# Nanobody substitutions against a bacterial NIPSNAP domain-containing protein

Target sequence: MSLIHRRIFYAKVGAANELVQLMHDDNSAMARFGSAINSRILTDHMTGRSDRVVMEWEADDIWSMDAAMNQVMANPEGADFFGEWMEKLNALIHYSEGELWDVR

Starting nanobody: QLQLVETGGGLVKPGGSLRLSCVVSGFNVAFYSFAWVRQAPGKELEWVSDIRVFLGVTYYADSVKGRFTISTDNAKNTLYLQMSSLKPEDTAVYYCARIESAGGGKYYYWGQGTQVTVSS

Computed backbone of the complex, before any changes:
């Protein structure tokens, strides 16, 4: 049994493409400073909203997610990257929503 | 130096409200997971609530669900527990702790605790 973390980001006007790149940067940094994650980045397919970017991360359990983040943050370069990444994120979005789902 | 400091405890009447604070220094709360746990006199530690700040998700023990809210203020590097509809059964020392997944989900960094007393 596994979990999916789904984070839904609501982009400011004109920011969605940069936000998608920021999500790719997240994945690259996780792999570089910790362990690669099983993730995907989703946007609306012409449904009338173009301001949502969704990041899904599938892992075995919540402890695996905690461990991956702890590994990255224990690396000073990882900690610096995600500090800057958070500032960039906050500049691009209005808000976000987080969800956690069981995969049956 | 990594440190967690709880404040905001006190004496409150049943049905009252209290907000506990956990000020964190030495690391950024935004990227870690935290718990509030409590210990009533003569009892074992009881888990109250978790927050996965990085993931943006929260968990609650059934005994507090709907009455307590865990949150953070990342700008102040501070974790909160908003308690409402307090009952005498909520009387305990409340601790904040960082969750360590490498240790099997054990609480590695602890605060000193803050006393909450719910009594007439």
């Amino acid at each position: 049994m596994s979990l999916i973390h789904r984070r839904i980001f609501y982009a400011k006007v004109g920011a969605a493409n940069e936000l998608v790149q920021l999500m790719h940067d997240d994945n690259s940094a996780m792999a570089r400073f910790g362990s690669a994650i099983n993730s995907r980045i989703l946007t609306d397919h012409m449904t009338g909203r173009s301001d949502r970017v969704v990041m899904e991360w599938e892992a075995d359990d919540i402890w695996s997610m905690d461990a991956a983040m702890n590994q990255v943050m224990a690396n000073p370069e990882g900690a610096d990257f995600f500090g800057e990444w958070m500032e960039k994120l906050n500049a691009l979005i209005h808000y976000s929503e987080g969800e956690l789902w069981d995969v049956r | 130096q990594l440190q967690l400091v709880e404040t905001g405890g006190g004496l409150v009447k049943p049905g009252g409200s209290l907000r506990l604070s956990c000020v964190v220094s030495g690391f950024n709360v935004a990227f870690y997971s935290f718990a509030w746990v409590r210990q009533a006199p003569g009892k074992e530690l009881e888990w109250v609530s978790d927050i996965r700040v990085f993931l943006g998700v929260t968990y609650y023990a059934d005994s507090v669900k709907g009455r307590f809210t865990i949150s953070t203020d990342n700008a102040k590097n501070t974790l909160y527990l908003q308690m409402s509809s307090l009952k005498p059964e909520d009387t305990a020392v409340y601790y904040c702790a960082r969750i360590e997944s490498a240790g099997g989900g054990k609480y590695y960094y602890w605060g000193q605790g803050t006393q909450v007393t719910v009594s007439s």

All structures and effects on binding here are computational predictions, not measurements.

## Round 1: asparagine in place of Leu55

The binder's Leu55 rests against target His5, Trp57 and Met65, with a backbone hydrogen bond to His5. How does asparagine affect predicted binding strength?

Predicted strength falls sharply, and no reliable pose emerges. A polar amide probably suits this largely nonpolar patch poorly. Leucine stays.

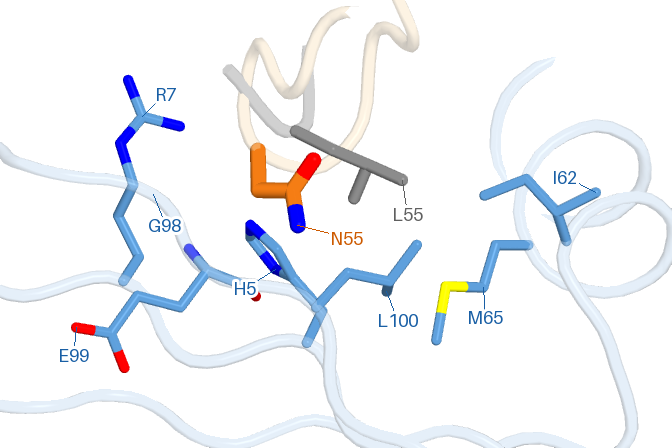
Asparagine (orange) in place of Leu55 (gray), overlaid on the earlier pose, with target His5, Ile62 and Met65 in blue. Here and below, any dashes link polar atoms that lie close in one sampled model; the text follows the consensus of the predictions, so the two can differ.

## Round 2: proline in place of Leu55

Does modelled binding survive proline at the same spot, against target His5, Trp57 and Met65?

No, it is predicted to weaken greatly, leaving the pose uncertain. Proline restricts the backbone and lacks an amide hydrogen, which may disrupt the bond to His5. It is dropped.

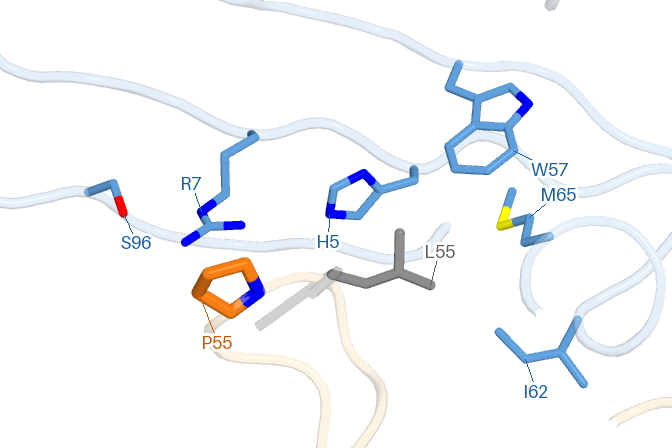
Proline in place of Leu55, overlaid on the earlier pose near target His5, Trp57 and Met65.

## Round 3: arginine in place of Ser33, isoleucine in place of Phe54, threonine in place of Ser101

Binder Ser33 hydrogen-bonds to target Asp66, Phe54 meets target Arg7 and Met69, and Ser101 touches target Asp66 and Ala67. Do these substitutions reduce predicted affinity?

Yes, predicted affinity drops steeply, and all are discarded. Arginine may crowd serine's small space, but without a dependable pose or separate tests, the cause is unclear.

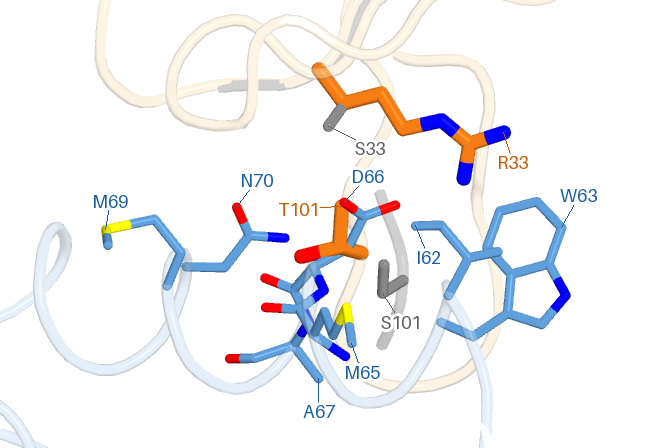
Threonine in place of Ser101 and arginine in place of Ser33, overlaid on the earlier pose near target Asp66.

## Round 4: asparagine in place of Arg52, glycine in place of Ser101

Binder Arg52 touches target Ile62 and forms a salt bridge with Asp66, which binder Ser101 also contacts. What does this pair do to computed affinity?

It reduces computed affinity, and neither is kept. The pose is unresolved, though shorter side chains plausibly leave target Asp66 less supported.

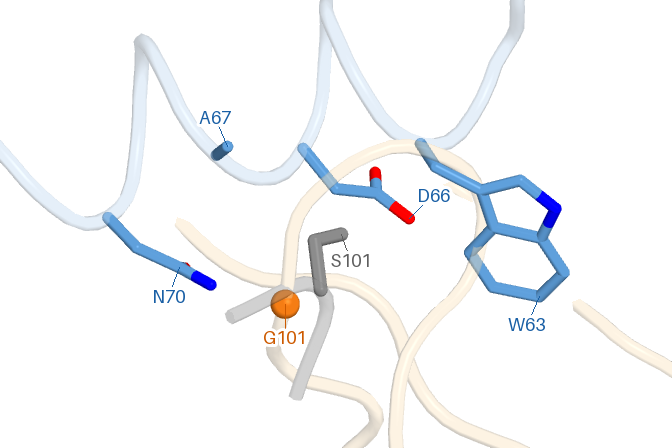
Glycine in place of Ser101, overlaid on the earlier pose near target Asp66 and Ala67.

## Round 5: leucine in place of Tyr32

Binder Tyr32 lies against target Met73. What is the outlook for complex formation with leucine?

Formation is predicted to be disfavoured, with no trustworthy pose. Methionine often pairs well with aromatic rings, which leucine may fail to mimic. Tyrosine remains.

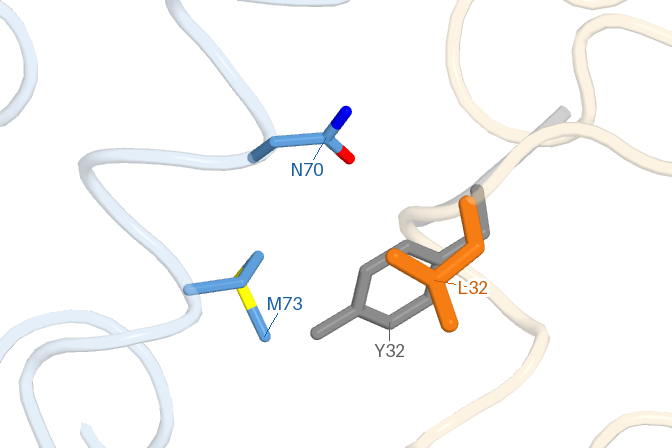
Leucine in place of Tyr32, with target Asn70 and Met73.

## Round 6: aspartate in place of Leu55

How does predicted binding strength respond when aspartate takes leucine's seat against target His5, Trp57 and Met65?

Predicted strength decreases, and the binder cannot be placed reliably. Burying a charge here is probably costly, so leucine stays.

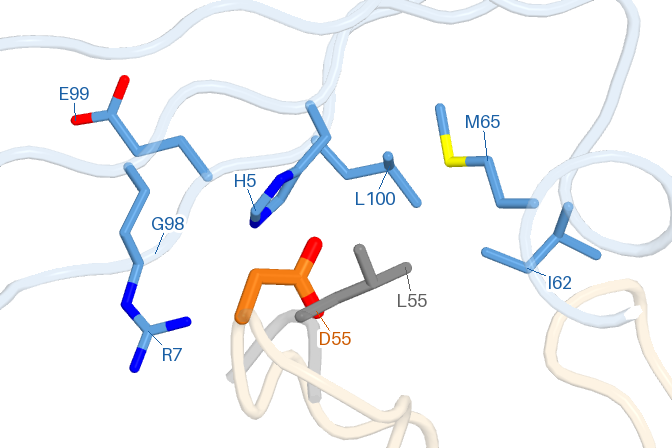
Aspartate in place of Leu55, overlaid on the earlier pose near target His5 and Met65.

## Round 7: lysine in place of Arg52, isoleucine in place of Leu55, tyrosine in place of Gly56

Binder Arg52 pairs with target Asp66, Leu55 sits by target His5, and Gly56 grazes target Arg7 and Gly98. Does modelled binding survive these substitutions intact?

No, it is predicted to weaken. With no credible pose, contacts cannot explain why. The starting nanobody remains the best design so far.

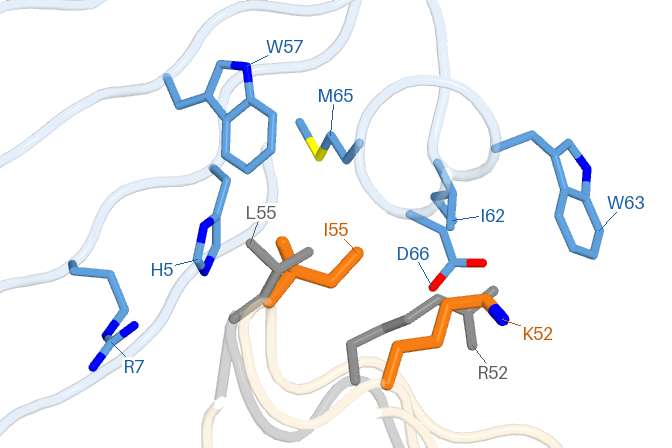
Isoleucine in place of Leu55 and lysine in place of Arg52, with target His5 and Asp66.

## Round 8: leucine in place of Gly56

Binder Gly56 hardly reaches target Arg7 and Gly98. Does leucine reduce predicted affinity?

No, predicted affinity rises greatly. Leu56 lies along target strand residues Ser96, Glu97 and Gly98, probably covering surface that glycine left open. Binder Phe54 trades its backbone hydrogen bond to target Arg7 for packing. Leu56 is carried forward.

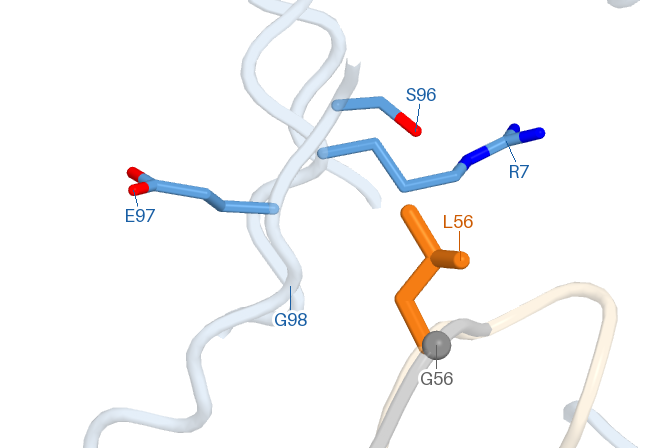
Leucine in place of Gly56, with target Ser96, Glu97 and Gly98.

## Round 9: aspartate in place of Tyr32

What happens to complex formation when aspartate replaces the binder ring resting on target Met73?

Formation is predicted to be strongly disfavoured, and the pose becomes uncertain. As with leucine, losing the ring probably matters, and a charge is a poor partner for methionine. Tyrosine stays.

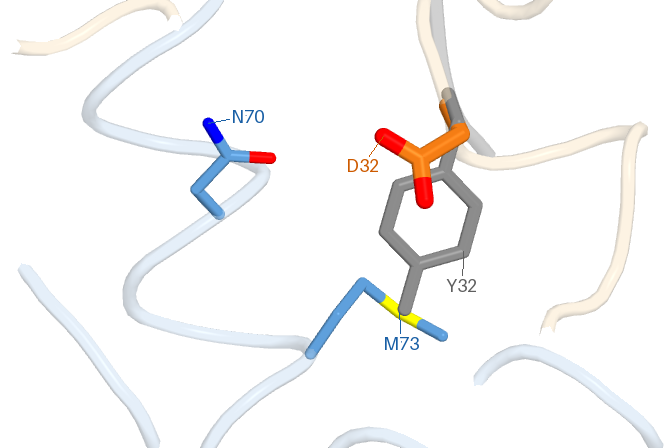
Aspartate in place of Tyr32, with target Asn70 and Met73.

## Round 10: isoleucine in place of Ala30, tyrosine in place of Phe31, leucine in place of Ala102

Binder Phe31 nestles among target Met73, Phe82 and Met86, while the two alanines skim target Met86 and Asn70, respectively. How does predicted binding strength change?

Predicted strength falls sharply, and the set is dropped. Ile30 and Leu102 add packing, but Tyr31 exchanges target Met86 for a hydrogen bond to the backbone of target Gly83, and binder Leu56 loses target Gly98. The hydroxyl may disturb a nonpolar pocket, though its effect is not isolated.

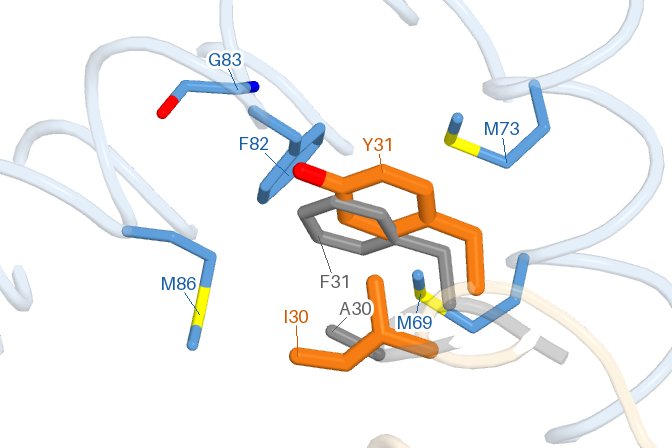
Tyrosine in place of Phe31 and isoleucine in place of Ala30, with target Phe82, Gly83 and Met86.

## Round 11: leucine in place of Arg52, tyrosine in place of Phe54, leucine in place of Lys106

Binder Arg52 forms its salt bridge, Phe54 sits among target residues including Arg7, Met69 and Trp85, and Lys106 has no lasting contact. Does modelled binding survive intact?

Yes, and it is predicted to improve. Both leucines meet target Trp63, while Tyr54 hydrogen-bonds to target Arg7 and Asp26. Together these gains apparently outweigh the lost salt bridge to target Asp66. All three are kept.

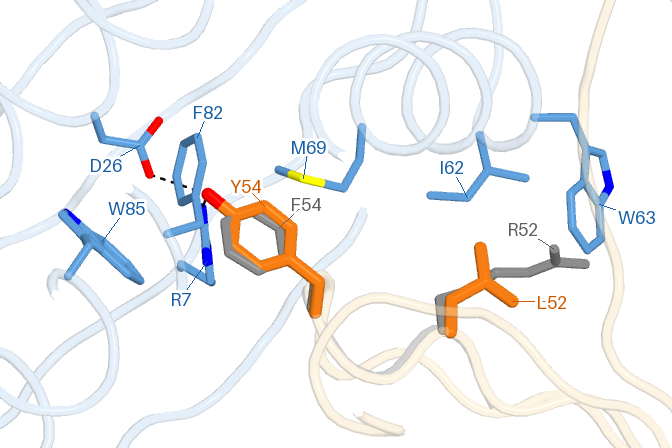
Tyrosine in place of Phe54 and leucine in place of Arg52, with target Arg7, Asp26 and Trp63.

## Round 12: arginine in place of Phe31, leucine in place of Asp50, histidine in place of Leu106

Binder Phe31 contacts target Met73, Phe82 and Met86, while binder Asp50 and Leu106 touch target Trp63. Do these substitutions reduce predicted affinity?

Yes, predicted affinity plunges, and none is kept. Leu50 still meets target Trp63, but Arg31 and His106 find no stable partner, and binder Tyr54 loses its bond to target Asp26. Replacing a ring with a charge at the nonpolar pocket likely contributes.

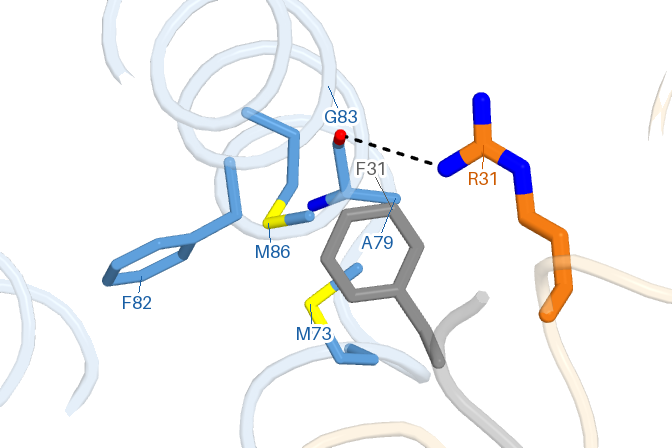
Arginine in place of Phe31, with target Met73, Phe82 and Met86.

## Round 13: tyrosine in place of Glu100

Binder Glu100 only brushes target Asn70. What does tyrosine do to computed affinity?

It leaves computed affinity about the same. Binder Tyr100 and Ala102 engage target Asn70, but binder Leu106 leaves target Trp63, so gains and losses may cancel. Glutamate stays.

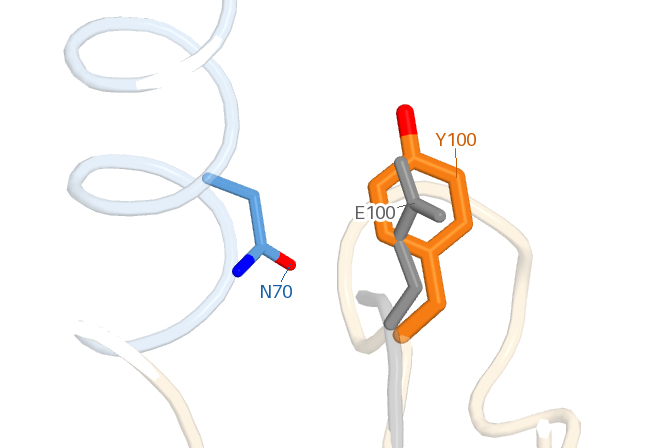
Tyrosine in place of Glu100, with target Asn70.

## Round 14: leucine in place of Tyr32, lysine in place of Glu100, alanine in place of Ser101

Binder Tyr32 touches target Met73, Glu100 grazes target Asn70, and Ser101 now hydrogen-bonds to target Asp66. How does complex formation fare?

It is predicted to be strongly disfavoured, and the set is discarded. Leu32 loses target Met73, Ala101 lacks the hydroxyl for target Asp66, and Lys100 holds no contact. The first two losses plausibly matter most.

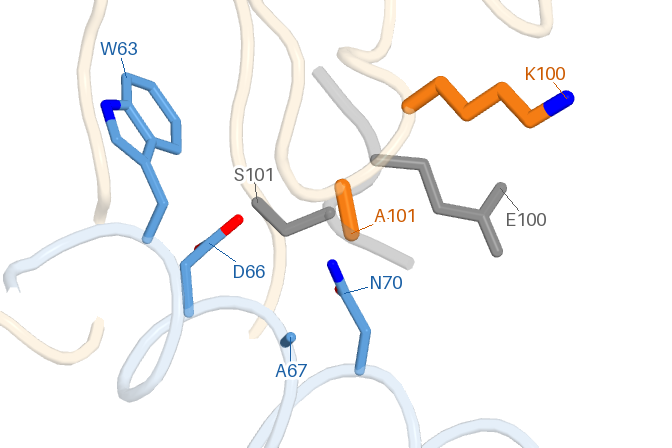
Alanine in place of Ser101 and lysine in place of Glu100, with target Asp66 and Asn70.

## Round 15: tyrosine in place of Leu52

Binder Leu52 fits against target Ile62, Trp63 and Asp66. How does tyrosine affect predicted binding strength?

Predicted strength decreases. Tyr52 adds a hydrogen bond to target Trp63, but binder Ile99 loses contact with that tryptophan, suggesting the larger ring disturbs nearby packing. Leucine remains.

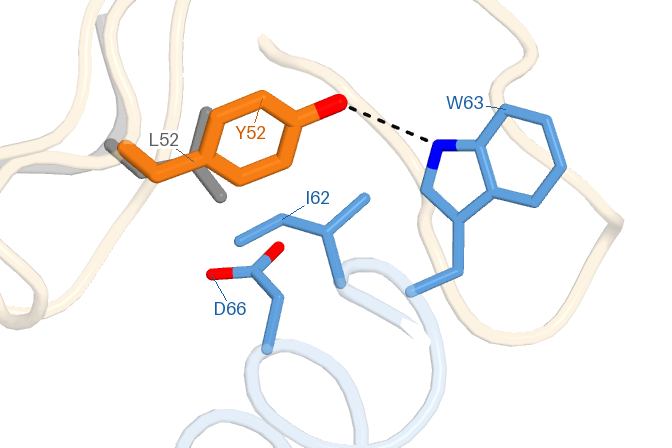
Tyrosine in place of Leu52, with target Ile62, Trp63 and Asp66.

## Round 16: phenylalanine in place of Leu55, isoleucine in place of Val57

Binder Leu55 contacts target His5, Trp57, Ile62 and Met65, while binder Val57 touches target Leu100. Does modelled binding survive intact?

Yes, and it is predicted to improve. Phe55 additionally reaches target Asp66 and Met69, and Ile57 adds target His5, Gly98 and Glu99, although binder Leu106 loses target Trp63. The larger nonpolar pair probably fills the space better. Both are kept.

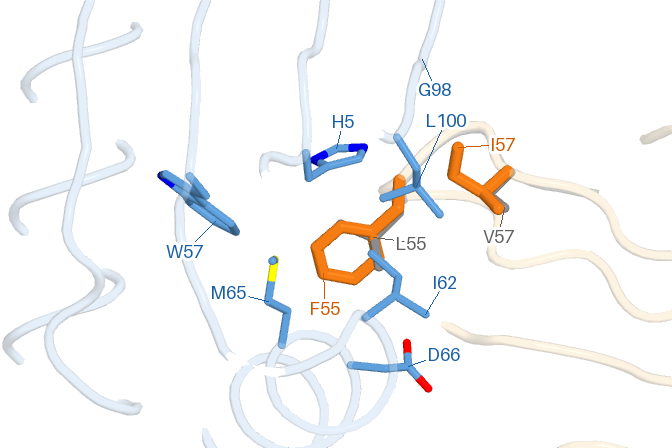
Phenylalanine in place of Leu55 and isoleucine in place of Val57, with target His5, Met65 and Leu100.

## What this target wants from a binder

The overall best design combines rounds 8, 11 and 16 and is predicted to bind far better than the start.

Final sequence: QLQLVETGGGLVKPGGSLRLSCVVSGFNVAFYSFAWVRQAPGKELEWVSDILVYFLITYYADSVKGRFTISTDNAKNTLYLQMSSLKPEDTAVYYCARIESAGGGLYYYWGQGTQVTVSS

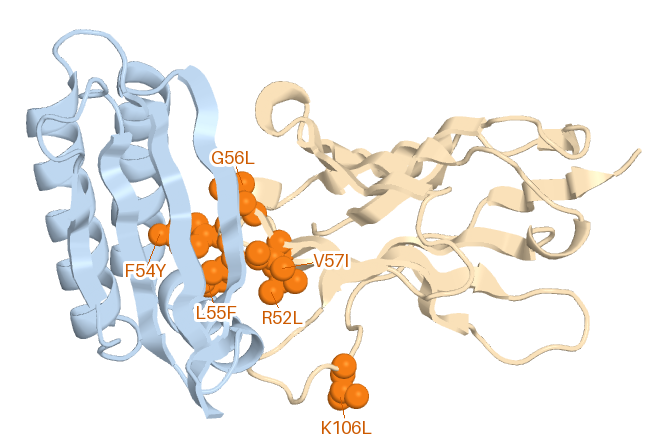
The final complex, with the target pale blue, the binder pale orange and substituted side chains as orange spheres.

The predictions favour a largely nonpolar second binding loop (CDR2). Leu56 on the target's strand is the one gain traced to a single substitution. Favoured in combination are Leu52 beside target Trp63, Phe55 and Ile57 around target His5, and Tyr54, which both packs and hydrogen-bonds to target Arg7 and also bonds to target Asp26.

They also favour keeping the binder's aromatic Phe31 and Tyr32 against target Met73, and its small hydroxyl-bearing Ser33 and Ser101 at target Asp66.

They disfavour small polar residues or proline at binder position 55, losing the ring at 32, and tyrosine at 52. Added polarity at 31 also looks risky, though it appears only alongside other substitutions. An extra contact or hydrogen bond does not by itself ensure better predicted binding.